User: My target is the GH114 glycoside hydrolase TIM-barrel protein from Leptotrichia wadei: MVLLNPKEFRDVDDFYNYLKNTDYDLLLIEPSHSGKYMTKEQIESLKRKKNGAKRIVIAYFSIGEAGGYRDFWKPEWKNKATRPSWIVGENPNWADDYIVKYWSPEWRKIVKDYQKRLDDMGVDGYMLDTVDTYYNFEVKSEKSGEIIN
My starting design is a 66-residue minibinder: EDELRRIVRRILEFLSLLDPNHNRIIIVPDRRGSDVSLVIVIHDRDSDEFELYVRYRGRLYTFRYR

Predicted structure:
Amino acid sequence: MVLLNPKEFRDVDDFYNYLKNTDYDLLLIEPSHSGKYMTKEQIESLKRKKNGAKRIVIAYFSIGEAGGYRDFWKPEWKNKATRPSWIVGENPNWADDYIVKYWSPEWRKIVKDYQKRLDDMGVDGYMLDTVDTYYNFEVKSEKSGEIIN
Amino acid sequence: EDELRRIVRRILEFLSLLDPNHNRIIIVPDRRGSDVSLVIVIHDRDSDEFELYVRYRGRLYTFRYR
Repeated sequence: MVLLNPKEFRDVDDFYNYLKNTDYDLLLIEPSHSGKYMTKEQIESLKRKKNGAKRIVIAYFSIGEAGGYRDFWKPEWKNKATRPSWIVGENPNWADDYIVKYWSPEWRKIVKDYQKRLDDMGVDGYMLDTVDTYYNFEVKSEKSGEIIN
Repeated sequence: EDELRRIVRRILEFLSLLDPNHNRIIIVPDRRGSDVSLVIVIHDRDSDEFELYVRYRGRLYTFRYR
């Protein structure tokens, strides 16, 4: 099972046209490119393969960490001095991905707004990524002692 | 088994951020190489229950929550 990402395509419409011509029974996709999302009509079209068979469309949803490329991201958040306290810092393993206090009211609102966007597009479901972010807030050590947050 | 229960509890915590509205297919990949390989969540709108199907160390577990 592989996430299909539009990164190597010109725009979201080119990615859509590529997806239309695949034979996958389940599409696991990032539905946006450069801030533009697939339309409801495009998503509905993807729910059928070229041979007419049903297809399931699942959208990527980072529910635990914030992408700095997303529409909700404000440019001043990239600077530690102007970053709100609910954004902890950049994930050291994934460029432009930020660890957030996922329990904060600000993040909860962003999540609900993003869910509404995906629901309005008509996707069949979500792939919830970054649920493991809670490890960033736990004290845990098996070797030399505890790591304190 | 403590790891499994902790992971399921954390998944339920993240699910609570979502508006429950439809029978949605939810896939949760594991990013840390834990013994959980796949979680599928089905929301039954009529009963307002979540069914979780969790593969942990090659075995399938089923959980039901409200």
How does it sit?

Reply: All structures and binding outcomes here are computed predictions, not measurements. The binder's first strand pairs with the backbone of target D124, Y126 and L128. Binder F14, L17 and L18 gather around target I63, while binder R10, D19, R24 and R31 form salt bridges. Each trial mutates the baseline, the best design so far.

User: Binder P29, in that strand, rests against target M127. Is P29M a stronger binder than the baseline?

Reply: No, it is predicted to be equivalent, so the baseline stays. Methionine keeps that contact and adds a backbone hydrogen bond to target L128, plausibly using the amide hydrogen proline lacks, without evident benefit.

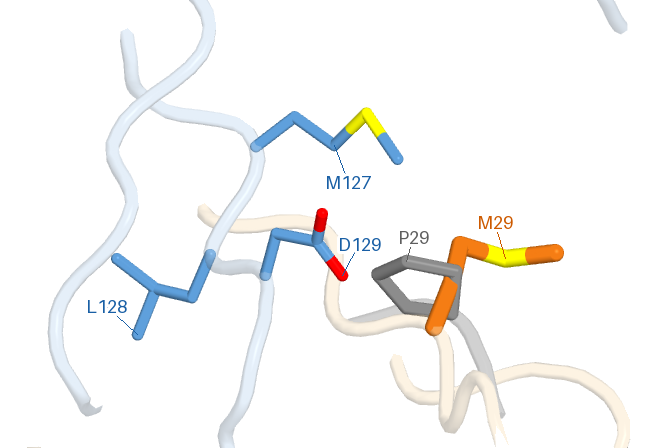
P29M beside target M127, L128 and D129, with the old side chain gray, the new orange and target residues blue. Each close-up shows one of several predicted models, with close polar atoms joined by dashes; the text goes by what most predictions agree on, which may be fewer bonds.

User: In the first helix, L15 grazes target L128, and L17 touches target I63 and R108. Could L15M with L17Y cost some grip?

Reply: No, the modelled grip stays as before, and neither is kept. M15 makes no lasting contact, while Y17 trades target I63 for Y102 and retains R108, perhaps an even exchange.

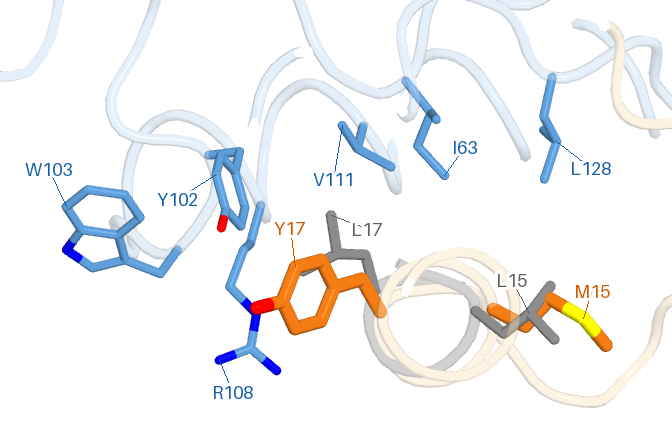
L15M and L17Y with target I63, Y102, R108 and L128.

User: Loop residue D19 salt-bridges target K112 and hydrogen-bonds to Q115 through its backbone. Strand residues I27 and P29 touch target M1 and M127, respectively. Is combining D19E, I27F and P29M beneficial, detrimental or neutral?

Reply: Beneficial, by prediction, and all three join the baseline. E19 keeps both links and also packs against target K112. F27 reaches target M1, L26, I58 and M127, and M29 pairs with target L128. Fuller hydrophobic packing may help, but no single mutation can take credit.

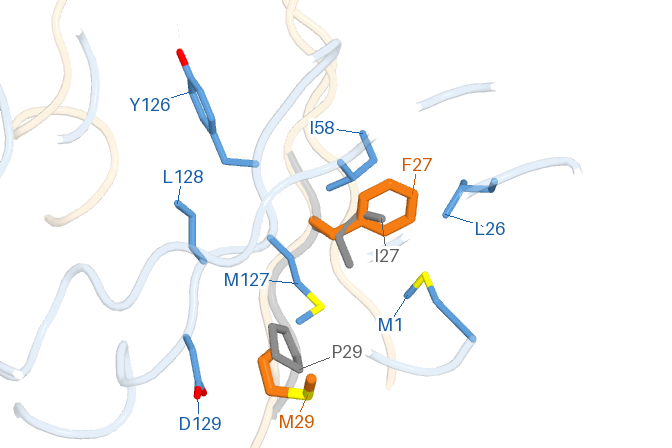
I27F and P29M with target M1, L26, I58, M127 and L128.

User: With F27 in that hydrophobic patch, is binding lower or higher after F27K?

Reply: Predicted binding is far lower, so F27 stays. No reliable pose emerges, possibly because burying a charge among nonpolar side chains is costly.

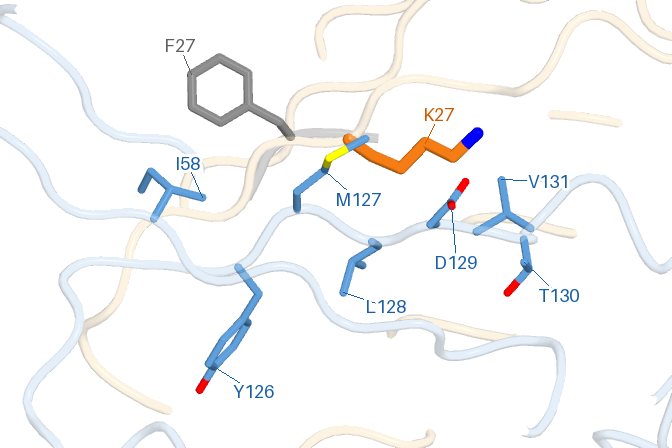
F27K with target I58, Y126, M127 and L128.

User: Strand residue I25 leans on target I56 and I58. Would ordering I25Q give me a better binder?

Reply: No, a worse one is expected, so I25 stays. Glutamine preserves the backbone pairing and touches target I56 but loses I58. Its polar amide probably suits these neighbors poorly.

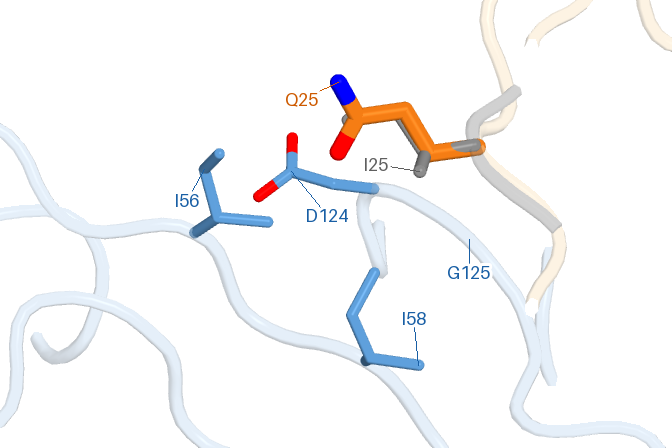
I25Q with target I56, I58 and D124.

User: E19 holds target K112 and Q115. Real talk, is E19F bad news for binding?

Reply: Yes, predicted binding suffers badly, and it is dropped. The binder cannot be placed with confidence, though losing the salt bridge is a plausible cause.

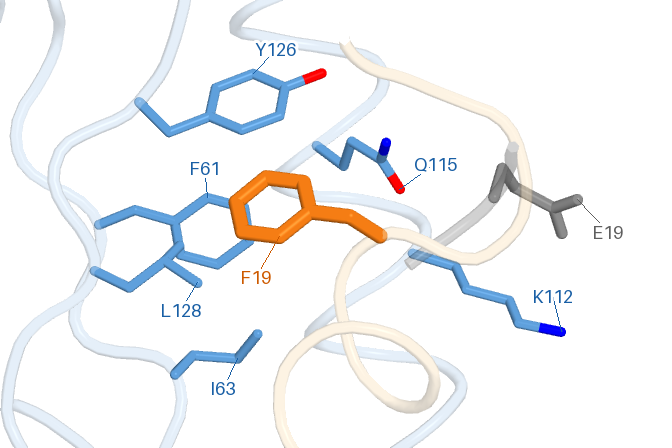
E19F laid onto the earlier design's pose, with target F61, K112 and Q115.

User: Helix residue L17 lies against target I63 and R108. Does L17R bind more strongly than the baseline?

Reply: No, it is computed to be weaker, so L17 stays. Arginine leaves target I63 and hydrogen-bonds to the backbone of target Y102. Tyrosine also leaves I63, without penalty, so repulsion from target R108 is the likelier problem.

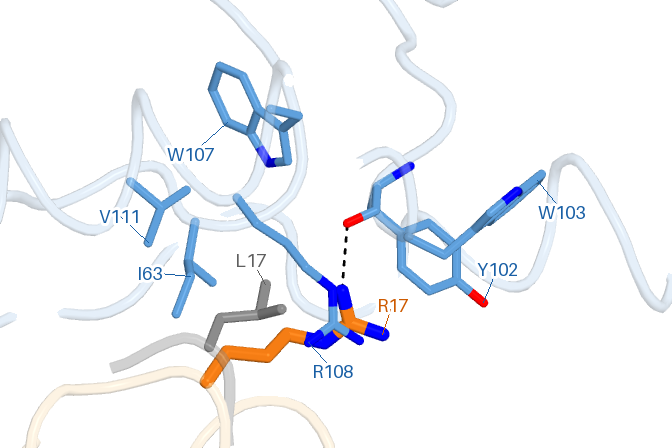
L17R with target I63, Y102 and R108.

User: Helix residue R10 touches target Y134 and salt-bridges E138. Could R10K loosen the grip?

Reply: No, the predicted grip is about the same, and the baseline stands. Lysine keeps target Y134 but loses the salt bridge, suggesting that bridge contributes little.

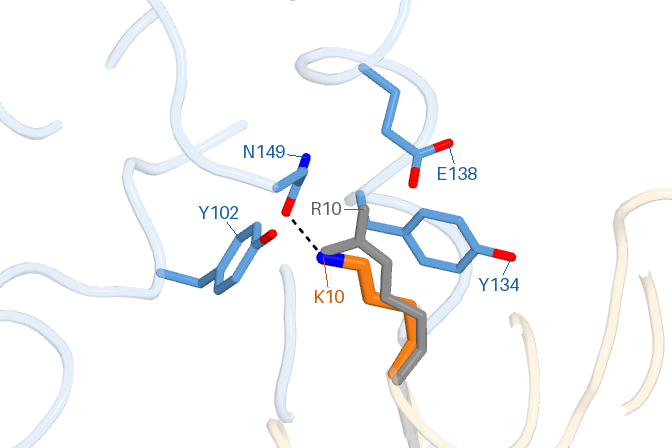
R10K with target Y134 and E138.

User: Back to E19, partner of target K112 and Q115. Choose one label for E19L: beneficial, detrimental or neutral.

Reply: Strongly detrimental in the prediction, so E19 stays. Leucine abandons target K112 for F61, I63, Q115 and L128, while binder L17 and L18 lose some of their contacts there. It seems to compete with its neighbors while removing a charged anchor.

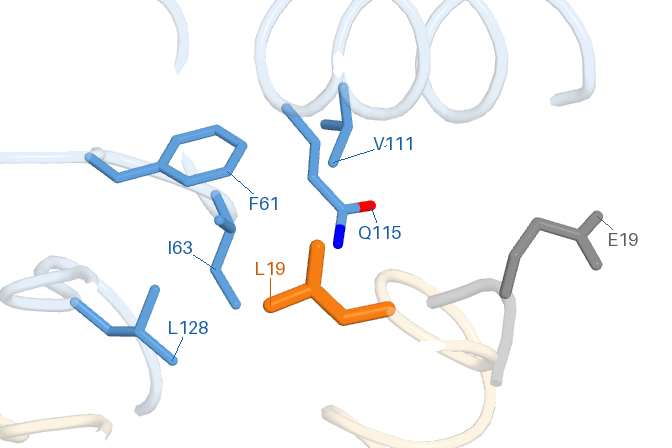
E19L with target F61, I63, Q115 and L128, the old binder laid onto the new pose.

User: Loop residue R24 salt-bridges target D119 and touches Y126. S37, in the second strand, has no stable contact. Is binding lower or higher after R24K with S37E?

Reply: Higher, as modelled, and both carry forward. K24 gives up the bridge, hydrogen-bonds to the backbone of target V123 and lies along target G125 and Y126. E37 remains unengaged. Lysine may fit better, but the two effects are not separated.

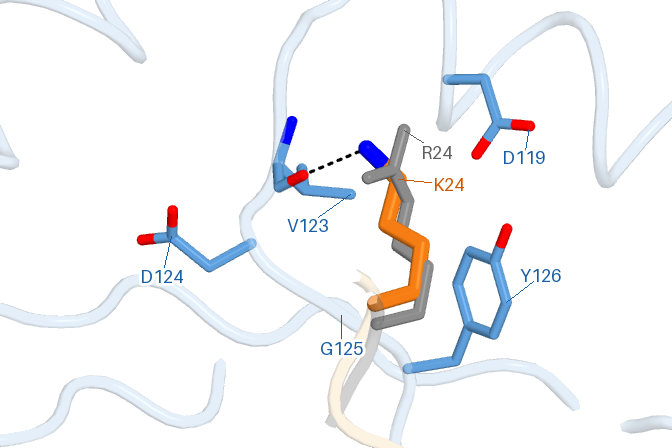
R24K with target D119, V123, G125 and Y126.

User: Loop residue D30 has no regular target partner. Would ordering D30Y get me a better binder?

Reply: Yes, a better one is predicted, and it becomes the baseline. Y30 packs against and hydrogen-bonds to target Y134, probably extending the interface. Removing an acid near target D132 may also help.

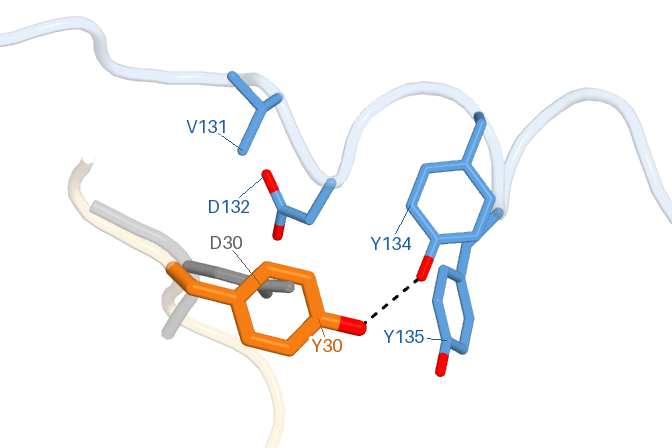
D30Y with target D132, Y134 and Y135.

User: Helix residue D2 has no steady partner, while loop residue R32 salt-bridges target D132 and touches Y135. Is D2S with R32G bad news?

Reply: No, the prediction is neutral, and neither is kept. S2 stays unengaged, while G32's backbone and Y30 both hydrogen-bond to target Y135, perhaps offsetting the lost bridge.

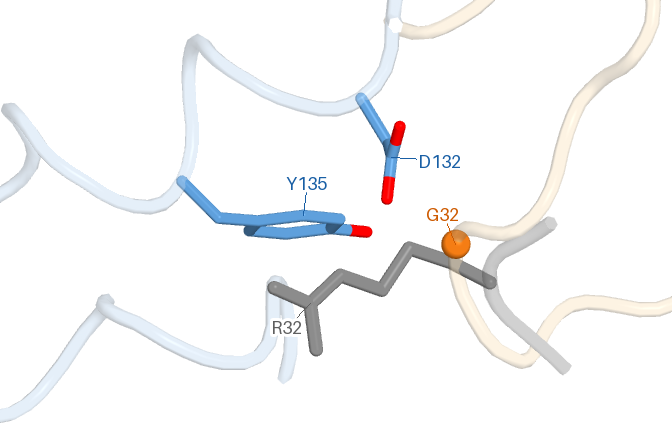
R32G with target D132 and Y135.

User: The binder's terminal E1 makes no lasting contact. Is E1M stronger than the baseline?

Reply: Yes, it is predicted to be stronger and is kept. Methionine makes no lasting contact either, so the contacts do not explain the gain.

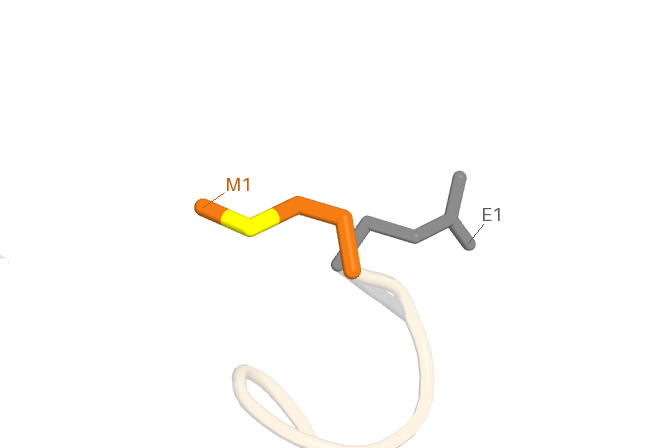
E1M, with no target residue close enough to draw.

User: Helix residue S16 also lacks a stable partner. Could S16Y cost some grip?

Reply: No, the computed grip tightens, and Y16 joins the baseline. It only brushes target R108, too little for a firm explanation.

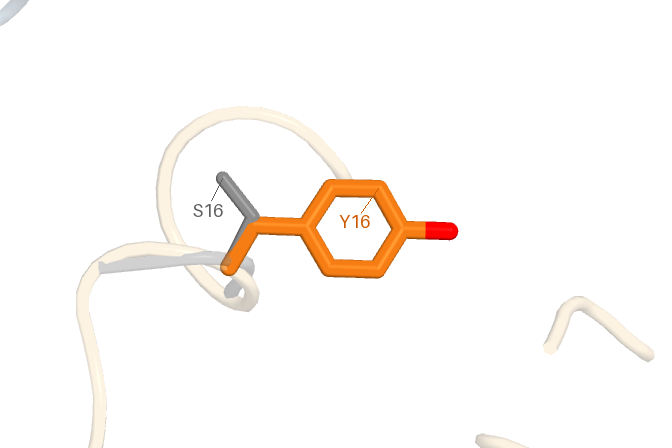
S16Y, with no target residue near enough to show.

User: Binder F50, in the third strand, does not consistently touch the target. Is F50Y beneficial, detrimental or neutral?

Reply: Neutral, by prediction, so F50 stays. Tyrosine likewise finds no target partner, which probably leaves its hydroxyl little to contribute.

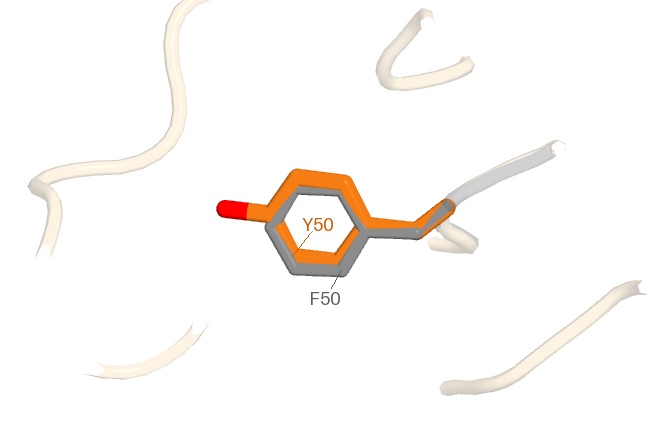
F50Y, with no target residue within drawing range.

User: Strand residue V28 touches target L128 and V131, Y30 holds target Y134, and R32 meets target D132 and Y135. Is binding lower or higher after V28M, Y30R and R32W together?

Reply: Far lower in the prediction, and none is kept. M28 retains only target L128, R30 has no stable partner, and W32 shifts to target V131. Losing the hold around target Y134 and Y135 probably hurts, though no one mutation can be blamed.

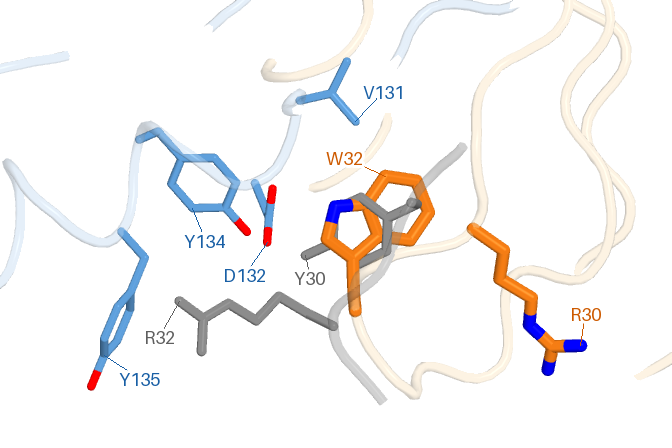
Y30R and R32W with target V131, D132, Y134 and Y135.

User: Which design comes out best?

Reply: The one carrying E1M, S16Y, D19E, R24K, I27F, P29M, D30Y and S37E. It is predicted to bind far better than the start, with a confidently modelled interface: MDELRRIVRRILEFLYLLEPNHNKIIFVMYRRGSDVELVIVIHDRDSDEFELYVRYRGRLYTFRYR

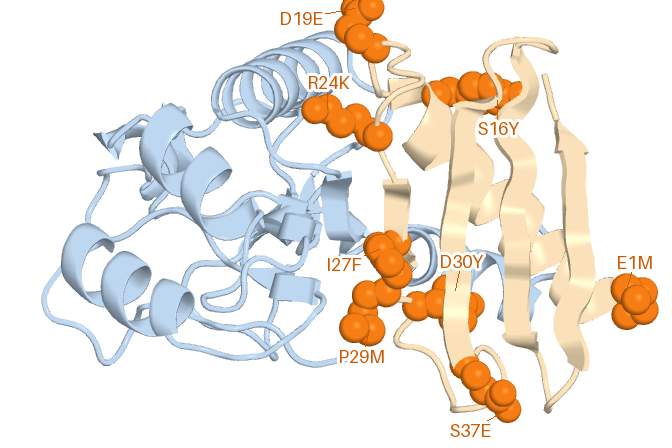
The final complex, target pale blue and binder pale orange, with side chains that differ from the start as orange spheres.

User: What does this target want from a binder?

Reply: The predictions favor a strand paired along target D124 to L128, with hydrophobic side chains at binder positions 25 and 27, alongside F14, L17 and L18 covering target I63. They favor an acid at 19 facing target K112 and a tyrosine at 30 against target Y134. Binder K24 and E37 help as a pair, while binder M1 and Y16 help for unclear reasons. The salt bridges from binder positions 10 and 32 appear dispensable. The predictions disfavor lysine at 27, glutamine at 25, hydrophobic residues at 19, a positive charge at 17 beside target R108, and the combination of V28M, Y30R and R32W.